# Varying a nanobody against small nuclear ribonucleoprotein E

The target, small nuclear ribonucleoprotein E: MSGRKQQVMVQPINVIFKYLQQRTKIQIWLYDNVDCRLEGRIIGFDEYMNVILDDVEEVFYGKKQSQPRNSLGRILLKGDNITLIQPVV

The starting nanobody, numbered sequentially along its chain: QVQLVESGGGLVQAGGSLRLSCAASGSISNILQMGWYRQAPGKQRELVAAIASSGVTYYADSVKGRFTISRDNAKNTVYLQMNSLKPGDTAVYYCNLLDDSFGRVTEYWGQGTQVTVSS

Predicted structure:
């Protein structure tokens, strides 16, 4: 799809806790869906990188980028679906 | 519906200790996390400590080494042992619970308990 390499990257647990602690708005890249990312705030997590997210929106990229953001509210996201977590600036 | 009842707040001198308790009751499905937040006047509510269903604990940097979170699973109760209290710990402390029912996560809050640390 893009020239960017898609690779599973495991974030250290202490970085995930920092996002929770600072109420950082973050973006999550999904393992099997490169055209959609989630944005939201982490309000909980465990040692397996399962995260509880609040104020979640689906944000669409690539071929789907014309689609409006879709609000999902509060969800549990299993860690094995997460490729990357990074702050939104 | 879940109710959270906090207790143990009060006035204490700097260097002192307090123990907060939060008992959860009602229609609990699957507790993912319990924890404590605090809010000082003019500031945003901030996480103090959390304990995941697995037993893993997390602490804000400002309280690490001084506060200990623990849980009694038989009573659905979480505790916050606060030692070496400082005036900067003065806040309303809120119990928080995240419950999972078939992928729907519900967040519950207590009414809060005041902690005041005098110098």
């Amino acid at each position: 799809m893009s020239g960017r390499k898609q690779q599973v990257m495991v974030q250290p647990i202490n970085v995930i806790f920092k996002y929770l602690q600072q109420r950082t708005k973050i973006q999550i890249w999904l393992y099997d869906n490169v055209d959609c990312r989630l944005e939201g705030r982490i309000i909980g997590f465990d040692e397996y990188m399962n995260v509880i997210l609040d104020d979640v929106e689906e944000v669409f990229y690539g071929k789907k980028q014309s689609q409006p953001r879709n609000s999902l509210g509060r969800i549990l996201l299993k860690g094995d679906n997460i490729t990357l977590i990074q702050p939104v600036v | 519906q879940v109710q959270l009842v906090e207790s143990g707040g009060g006035l204490v001198q700097a260097g002192g200790s307090l123990r907060l308790s939060c008992a959860a009751s009602g229609s609990i499905s699957n507790i993912l996390q319990m924890g404590w937040y605090r809010q000082a006047p003019g500031k945003q509510r901030e996480l103090v400590a959390a304990i995941a269903s697995s037993g893993v604990t997390y602490y804000a940097d400002s309280v690490k080494g001084r506060f200990t979170i623990s849980r009694d699973n038989a009573k659905n109760t979480v505790y916050l042992q606060m030692n070496s209290l400082k005036p900067g710990d003065t806040a309303v402390y809120y119990c928080n619970l995240l419950d999972d029912s078939f992928g729907r996560v519900t967040e519950y809050w207590g009414q809060g308990t005041q902690v005041t640390v005098s110098s």

All structures and binding effects described here came from computation rather than measurement.

## 1. V105I

With V105I, predicted binding was essentially unchanged from the starting design. The binder's Val105, in CDR3, lay against the target's Ile52, Arg74, Ile75 and Leu76, and its backbone hydrogen-bonded to Arg74. Isoleucine kept all of this, so the largely hydrophobic patch apparently accepted either branched side chain. Valine was retained.

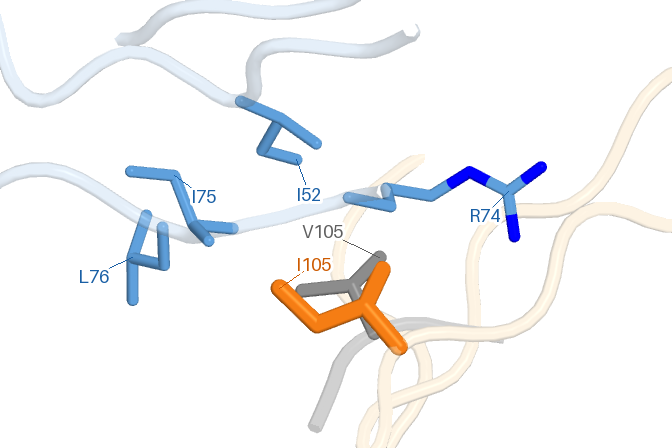
V105I, with the old side chain in gray, the new one in orange and the target's Ile52, Arg74, Ile75 and Leu76 in blue. In every panel, a dashed line is a polar contact in that particular model; a bond that most other predictions lack is treated as absent in the text.

## 2. Q33L, Y59E and V105F

Once Q33L, Y59E and V105F were introduced, the modelled interaction weakened sharply, and the binder could not be placed reliably. In CDR1, Gln33 had hydrogen-bonded to the backbone of the target's Ile43, which a leucine side chain cannot do. Tyr59 in CDR2 had only grazed the target's Phe17 and Gln21. Phenylalanine may have crowded the patch around binder position 105, but no substitution could be blamed individually.

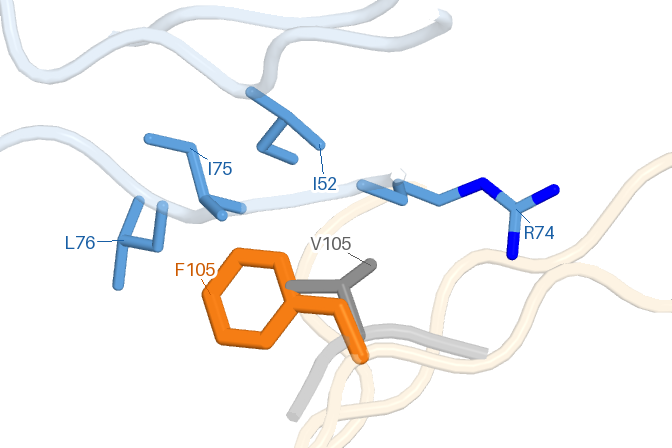
V105F laid onto the earlier design's pose, beside the target's Ile52, Arg74, Ile75 and Leu76.

## 3. Y58R

Y58R gave a worse predicted binder, with no dependable docking arrangement. Tyr58 in CDR2 had rested against the target's Phe17 and Phe45. Those nonpolar rings probably suited an aromatic partner better than a flexible, charged arginine.

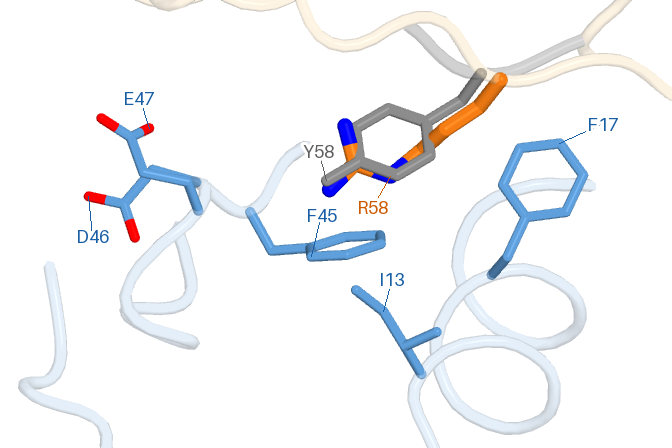
Y58R near the target's Ile13, Phe17, Phe45, Asp46 and Glu47.

## 4. V105A

For V105A, computed binding deteriorated greatly, and the complex became uncertain. Alanine's lone methyl group probably could not cover the target's Ile52, Ile75 and Leu76 as valine had. Its backbone could still in principle bond to the target's Arg74, which pointed to lost side-chain packing as the cause.

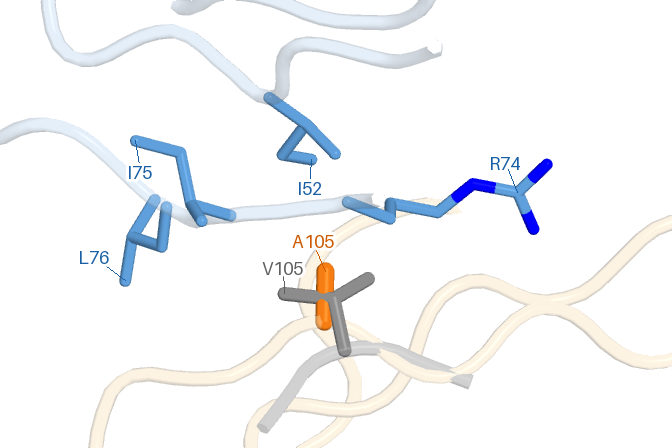
V105A with the target's Ile52, Arg74, Ile75 and Leu76.

## 5. T106Y

After T106Y, the predicted interaction persisted much as before. Thr106 in CDR3 only brushed the target's Arg74, and the much larger tyrosine did the same. This position seemed peripheral, unlike its neighbor, and threonine stayed.

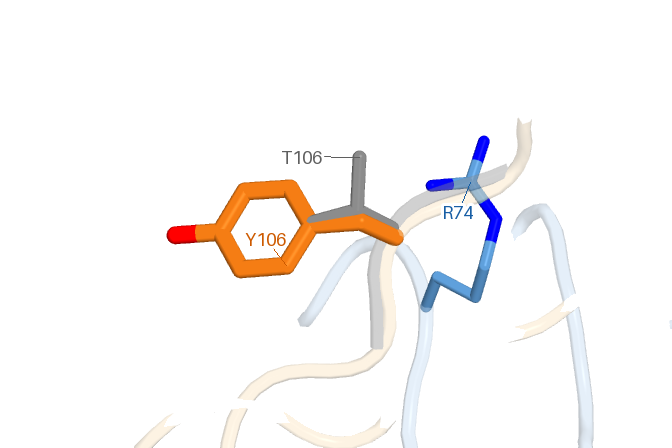
T106Y beside the target's Arg74.

## 6. Y58K

Y58K produced a far worse binder in the prediction, without a trustworthy placement. Like arginine, lysine replaced the ring facing the target's Phe17 and Phe45 with a positively charged chain. The target's acidic Asp46 and Glu47 lay nearby, but any attraction to them apparently failed to repay the lost aromatic contact.

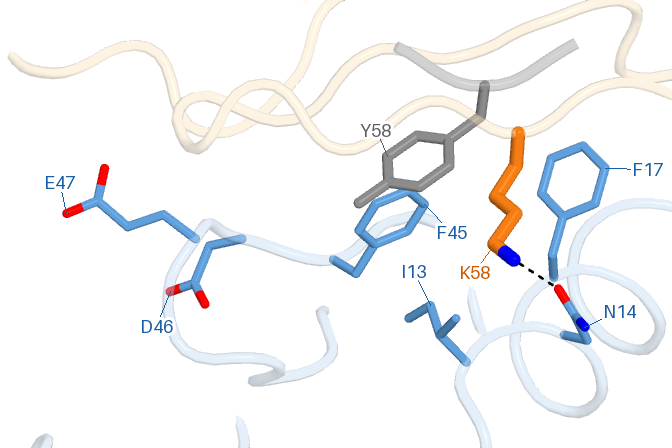
Y58K near the target's Ile13, Asn14, Phe17, Phe45, Asp46 and Glu47.

## 7. D100N

With D100N, modelled binding stayed level with the best design so far. Aspartate and asparagine at this CDR3 position both skimmed the target's Leu76, although the binder's Val105 lost its own contact with that leucine. The negative charge seemed to matter little, and the substitution was not kept.

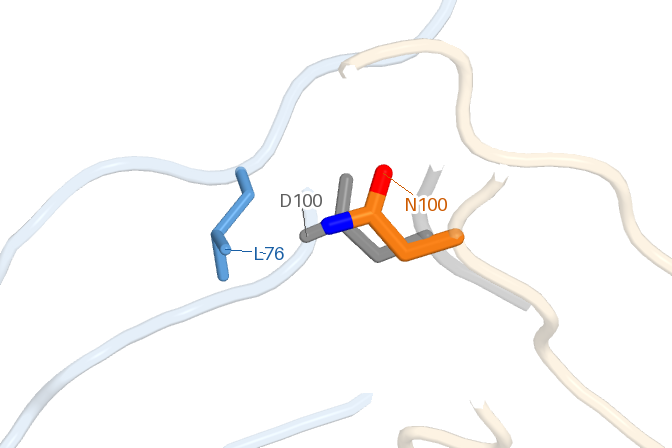
D100N next to the target's Leu76.

## 8. S54K

Once S54K was in place, the computed interaction was about as strong as before. Ser54 in CDR2 had hydrogen-bonded to the target's Glu47, whereas lysine lay against that residue without forming a salt bridge. One modest contact seemingly replaced another, and serine remained.

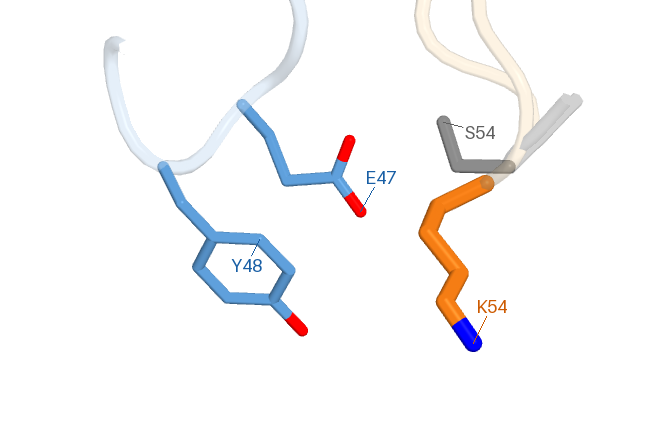
S54K with the target's Glu47 and Tyr48.

## 9. E107Y

E107Y made for a much poorer predicted binder, whose position on the target was unresolved. Glu107 in CDR3 had leaned on the target's Arg74 and formed a salt bridge with it, while sitting near the like-charged Asp54 of the target. Tyrosine removed both attraction and repulsion and added a bulky ring. Either the lost charge pairing or the bulk could have been responsible.

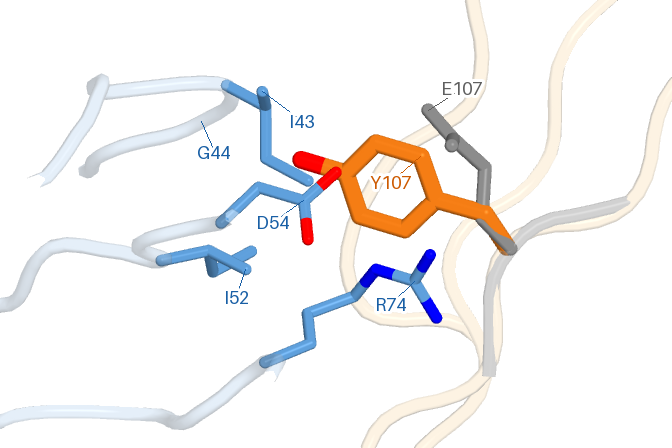
E107Y laid onto the earlier design's pose, near the target's Ile43, Ile52, Asp54 and Arg74.

## 10. V56G

For V56G, predicted binding improved, and this variant became the best design so far. Val56 in CDR2 had pressed against the target's Glu47, which glycine hardly reached. Removing a hydrophobic group beside that charge may have let the binder settle differently.

The binder's Ala52 now met the target's Asp46, and the backbone of framework Leu47 bonded to the target's Gln21. Gln33 now hydrogen-bonded to the backbone of the target's Phe45. Meanwhile, the binder's Val105 lost the target's Leu76, and Glu107 lost its salt bridge, so that bridge appeared dispensable in this arrangement.

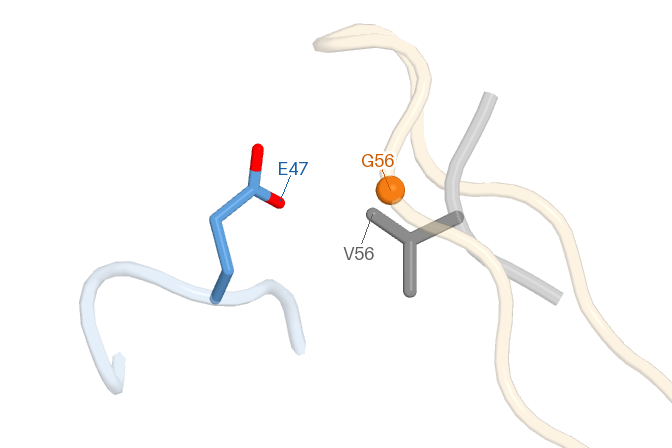
V56G beside the target's Glu47.

## 11. L98V

On introducing L98V, the modelled interaction became much weaker, and no convincing complex emerged. In the starting design, Leu98 in CDR3 had contacted the target's Ile43 and Ile52. Valine is also hydrophobic but is shorter, and probably could not reach this strand surface.

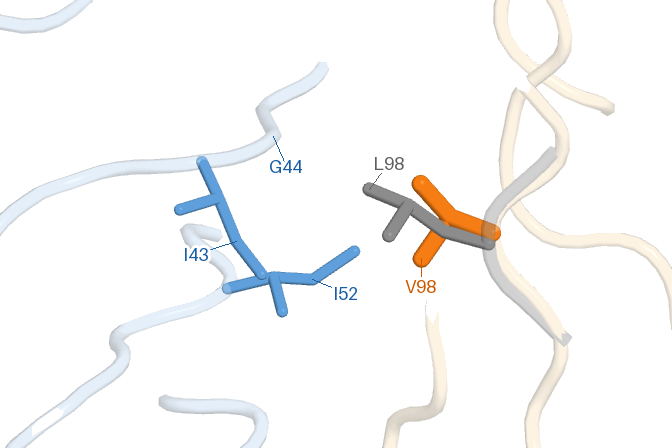
L98V laid onto the earlier design's pose, with the target's Ile43, Gly44 and Ile52.

## 12. S54G, G56S and Y58F

S54G, G56S and Y58F together brought no appreciable change in predicted binding. Gly54 gave up serine's hydrogen bond to the target's Glu47, while Ser56 came to rest against that glutamate. Phe58 kept tyrosine's contacts with the target's Ile13, Phe17, Phe45 and Asp46 but lost those with Glu47, hydrogen bonds included. The binder's Glu107 regained its salt bridge. Gains and losses may have cancelled, and the set was not carried forward.

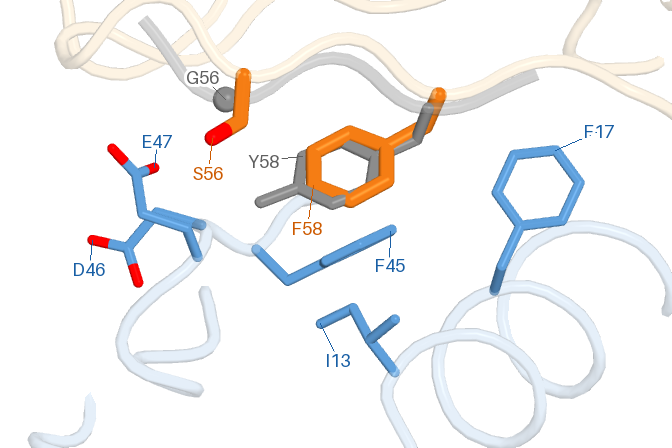
Y58F and G56S near the target's Ile13, Phe17, Phe45, Asp46 and Glu47.

## 13. Q33Y

With Q33Y, computed binding fell far below the best design so far, leaving the binding mode in doubt. The binder's Gln33 had been bonded to the backbone of the target's Phe45. A rigid, wide ring may not have fitted so close to that strand.

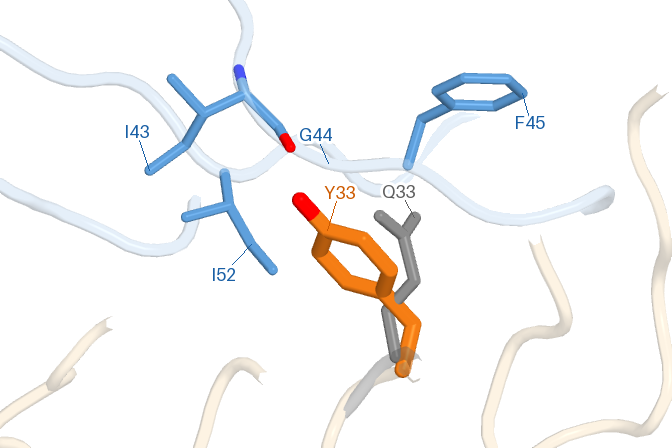
Q33Y laid onto the earlier design's pose, facing the target's Ile43, Gly44, Phe45 and Ile52.

## 14. A52H, V105F and T106Q

Once A52H, V105F and T106Q were combined, the predicted interaction weakened severely, with no reliable structure. Histidine added bulk where the binder's small Ala52 had met the target's Asp46, while glutamine replaced the peripheral Thr106. Phe105 again appeared in a much poorer variant, consistent with crowding near the target's Ile52 and Arg74, but its effect was not isolated.

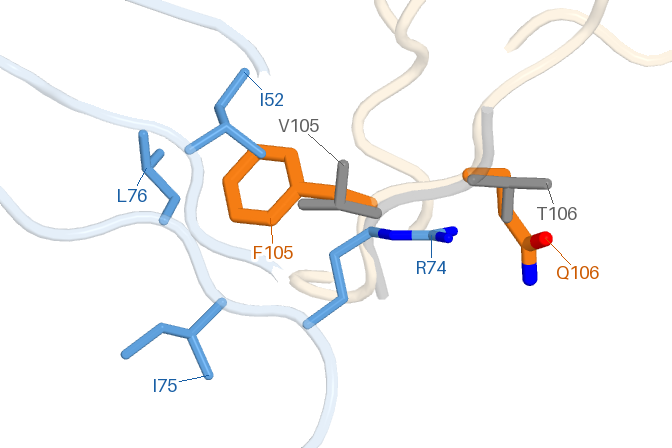
V105F and T106Q laid onto the earlier design's pose, near the target's Ile52, Arg74, Ile75 and Leu76.

## 15. Q33K

Q33K yielded a far weaker modelled binder that could not be positioned with confidence. Lysine is flexible and can donate hydrogen bonds, but unlike glutamine it carries a charge. Burying that charge against the target's uncharged Ile43, Gly44 and Phe45 was probably costly.

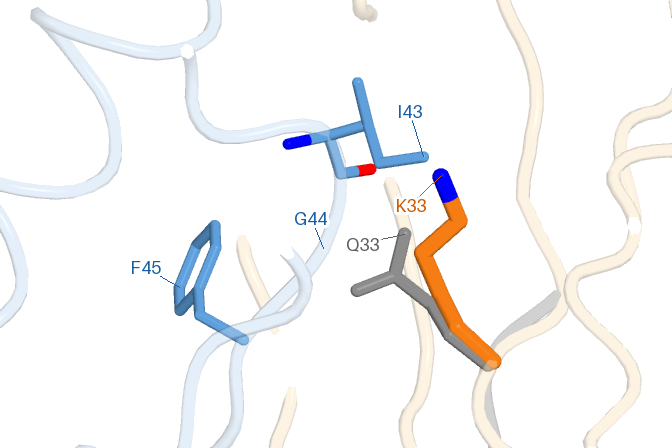
Q33K facing the target's Ile43, Gly44 and Phe45.

## 16. Q33M, A52S and V105I

For Q33M, A52S and V105I, predicted binding improved greatly, making this the best design so far. Met33 traded glutamine's hydrogen bond for packing against the target's Gly44 and Phe45, perhaps because it is slender and uncharged. Ser52 kept the contact with the target's Asp46 and added a hydrogen bond to Glu47. Ile105 held the target's Ile52 and Arg74 and recovered Ile75 and Leu76.

The binder's Leu47 lost its bond to the target's Gln21, and Tyr58 lost its contact with the target's Asp46 and its bond to the Glu47 backbone. V105I alone had been neutral in the starting design, but here the credit could not be divided.

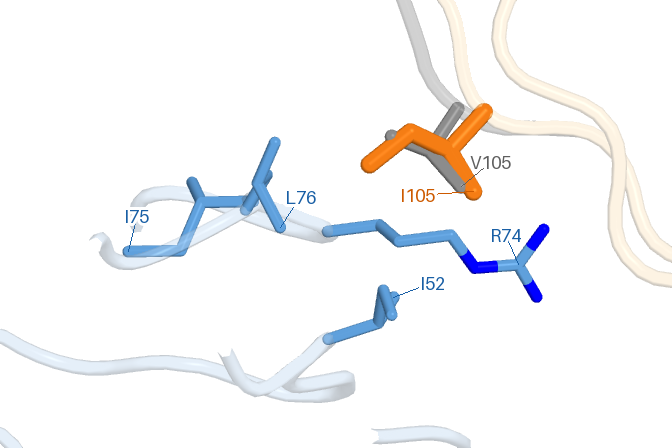
V105I with the target's Ile52, Arg74, Ile75 and Leu76.

## 17. G56L, L98D and I105L

After G56L, L98D and I105L, the computed interaction deteriorated steeply, and the docking was unreliable. Leu56 returned hydrophobic bulk to the vicinity of the target's Glu47. Asp98 put a charge where leucine had met the target's Ile43, and Leu105 shifted the branch point of a side chain that had fitted its patch. Any of these could have contributed.

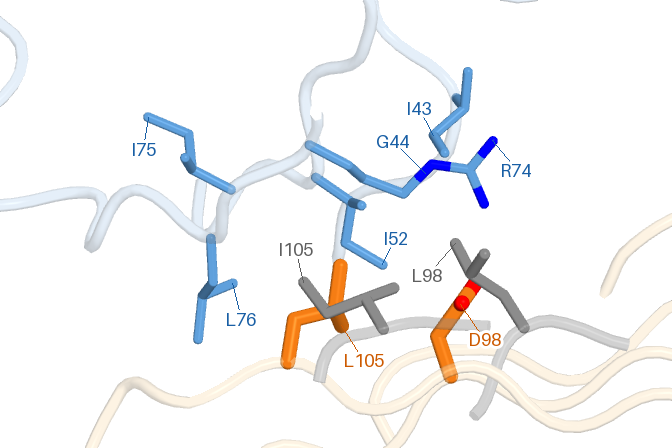
I105L and L98D near the target's Ile43, Ile52, Arg74, Ile75 and Leu76.

## 18. Y58F

Y58F gave a better predicted binder and was kept. Phenylalanine lost tyrosine's hydrogen bond to the target's Glu47, but retained packing with Ile13, Phe17, Phe45 and Glu47 and added Asp46. In the binder's framework, Gln44 gained a hydrogen bond to the target's Arg23, Leu47 recovered its bond to the target's Gln21, and Ala60 met the target's Phe17. The ring thus seemed more important than its hydroxyl. The neutral result in variant 12 had involved different neighboring residues.

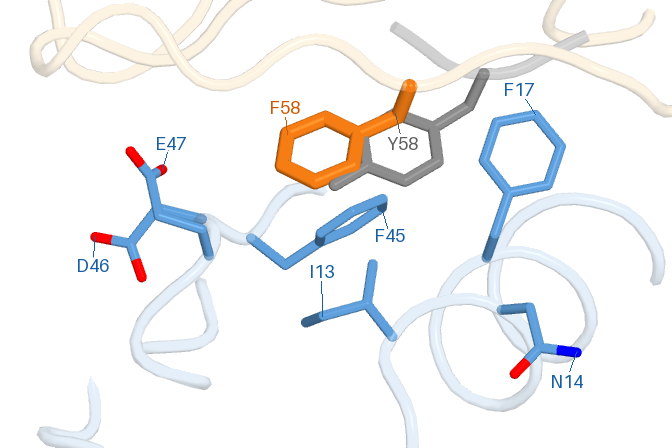
Y58F among the target's Ile13, Asn14, Phe17, Phe45, Asp46 and Glu47.

## The resulting design

The best design overall carried Q33M, A52S, V56G, Y58F and V105I. Its interface was modelled confidently, and its predicted binding was far better than at the start.

Its sequence: QVQLVESGGGLVQAGGSLRLSCAASGSISNILMMGWYRQAPGKQRELVAAISSSGGTFYADSVKGRFTISRDNAKNTVYLQMNSLKPGDTAVYYCNLLDDSFGRITEYWGQGTQVTVSS

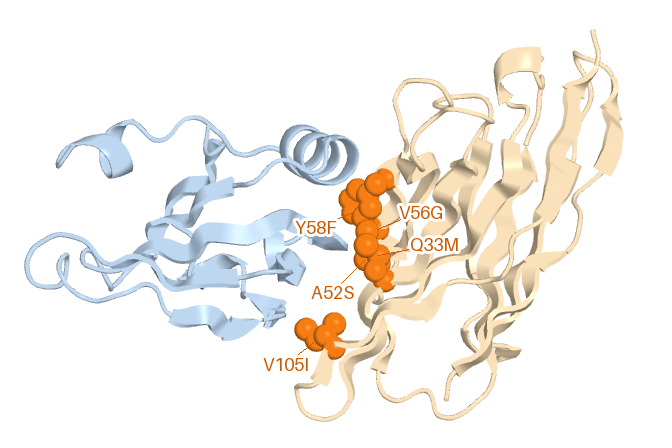
The whole final complex, with the target in pale blue, the binder in pale orange and side chains that differ from the start as orange spheres.

## What the target wanted from a binder

The predictions favored well-fitted hydrophobic side chains at binder positions 58, 98 and 105. Position 58 called for an aromatic ring against the target's Phe17 and Phe45, ultimately phenylalanine. Position 98 needed leucine's reach toward the target's Ile43, and position 105 suited isoleucine or valine against the target's Ile52, Ile75 and Leu76, with a backbone bond to Arg74.

At binder position 33, uncharged, flexible glutamine or methionine suited the target's strand. Near the target's Asp46 and Glu47, the favored design had small residues: Ser52, Ser54 and Gly56. Framework residues, including Leu47, engaged the target's Phe17, Leu20, Gln21 and Arg23, while binder positions 54, 100 and 106 tolerated the single substitutions tried.

The predictions argued against positive charge at binder positions 33 and 58, tyrosine at 33 or 107, and shortening the side chains at 98 or 105. Phenylalanine at 105 was also suspect, although it appeared only alongside other substitutions.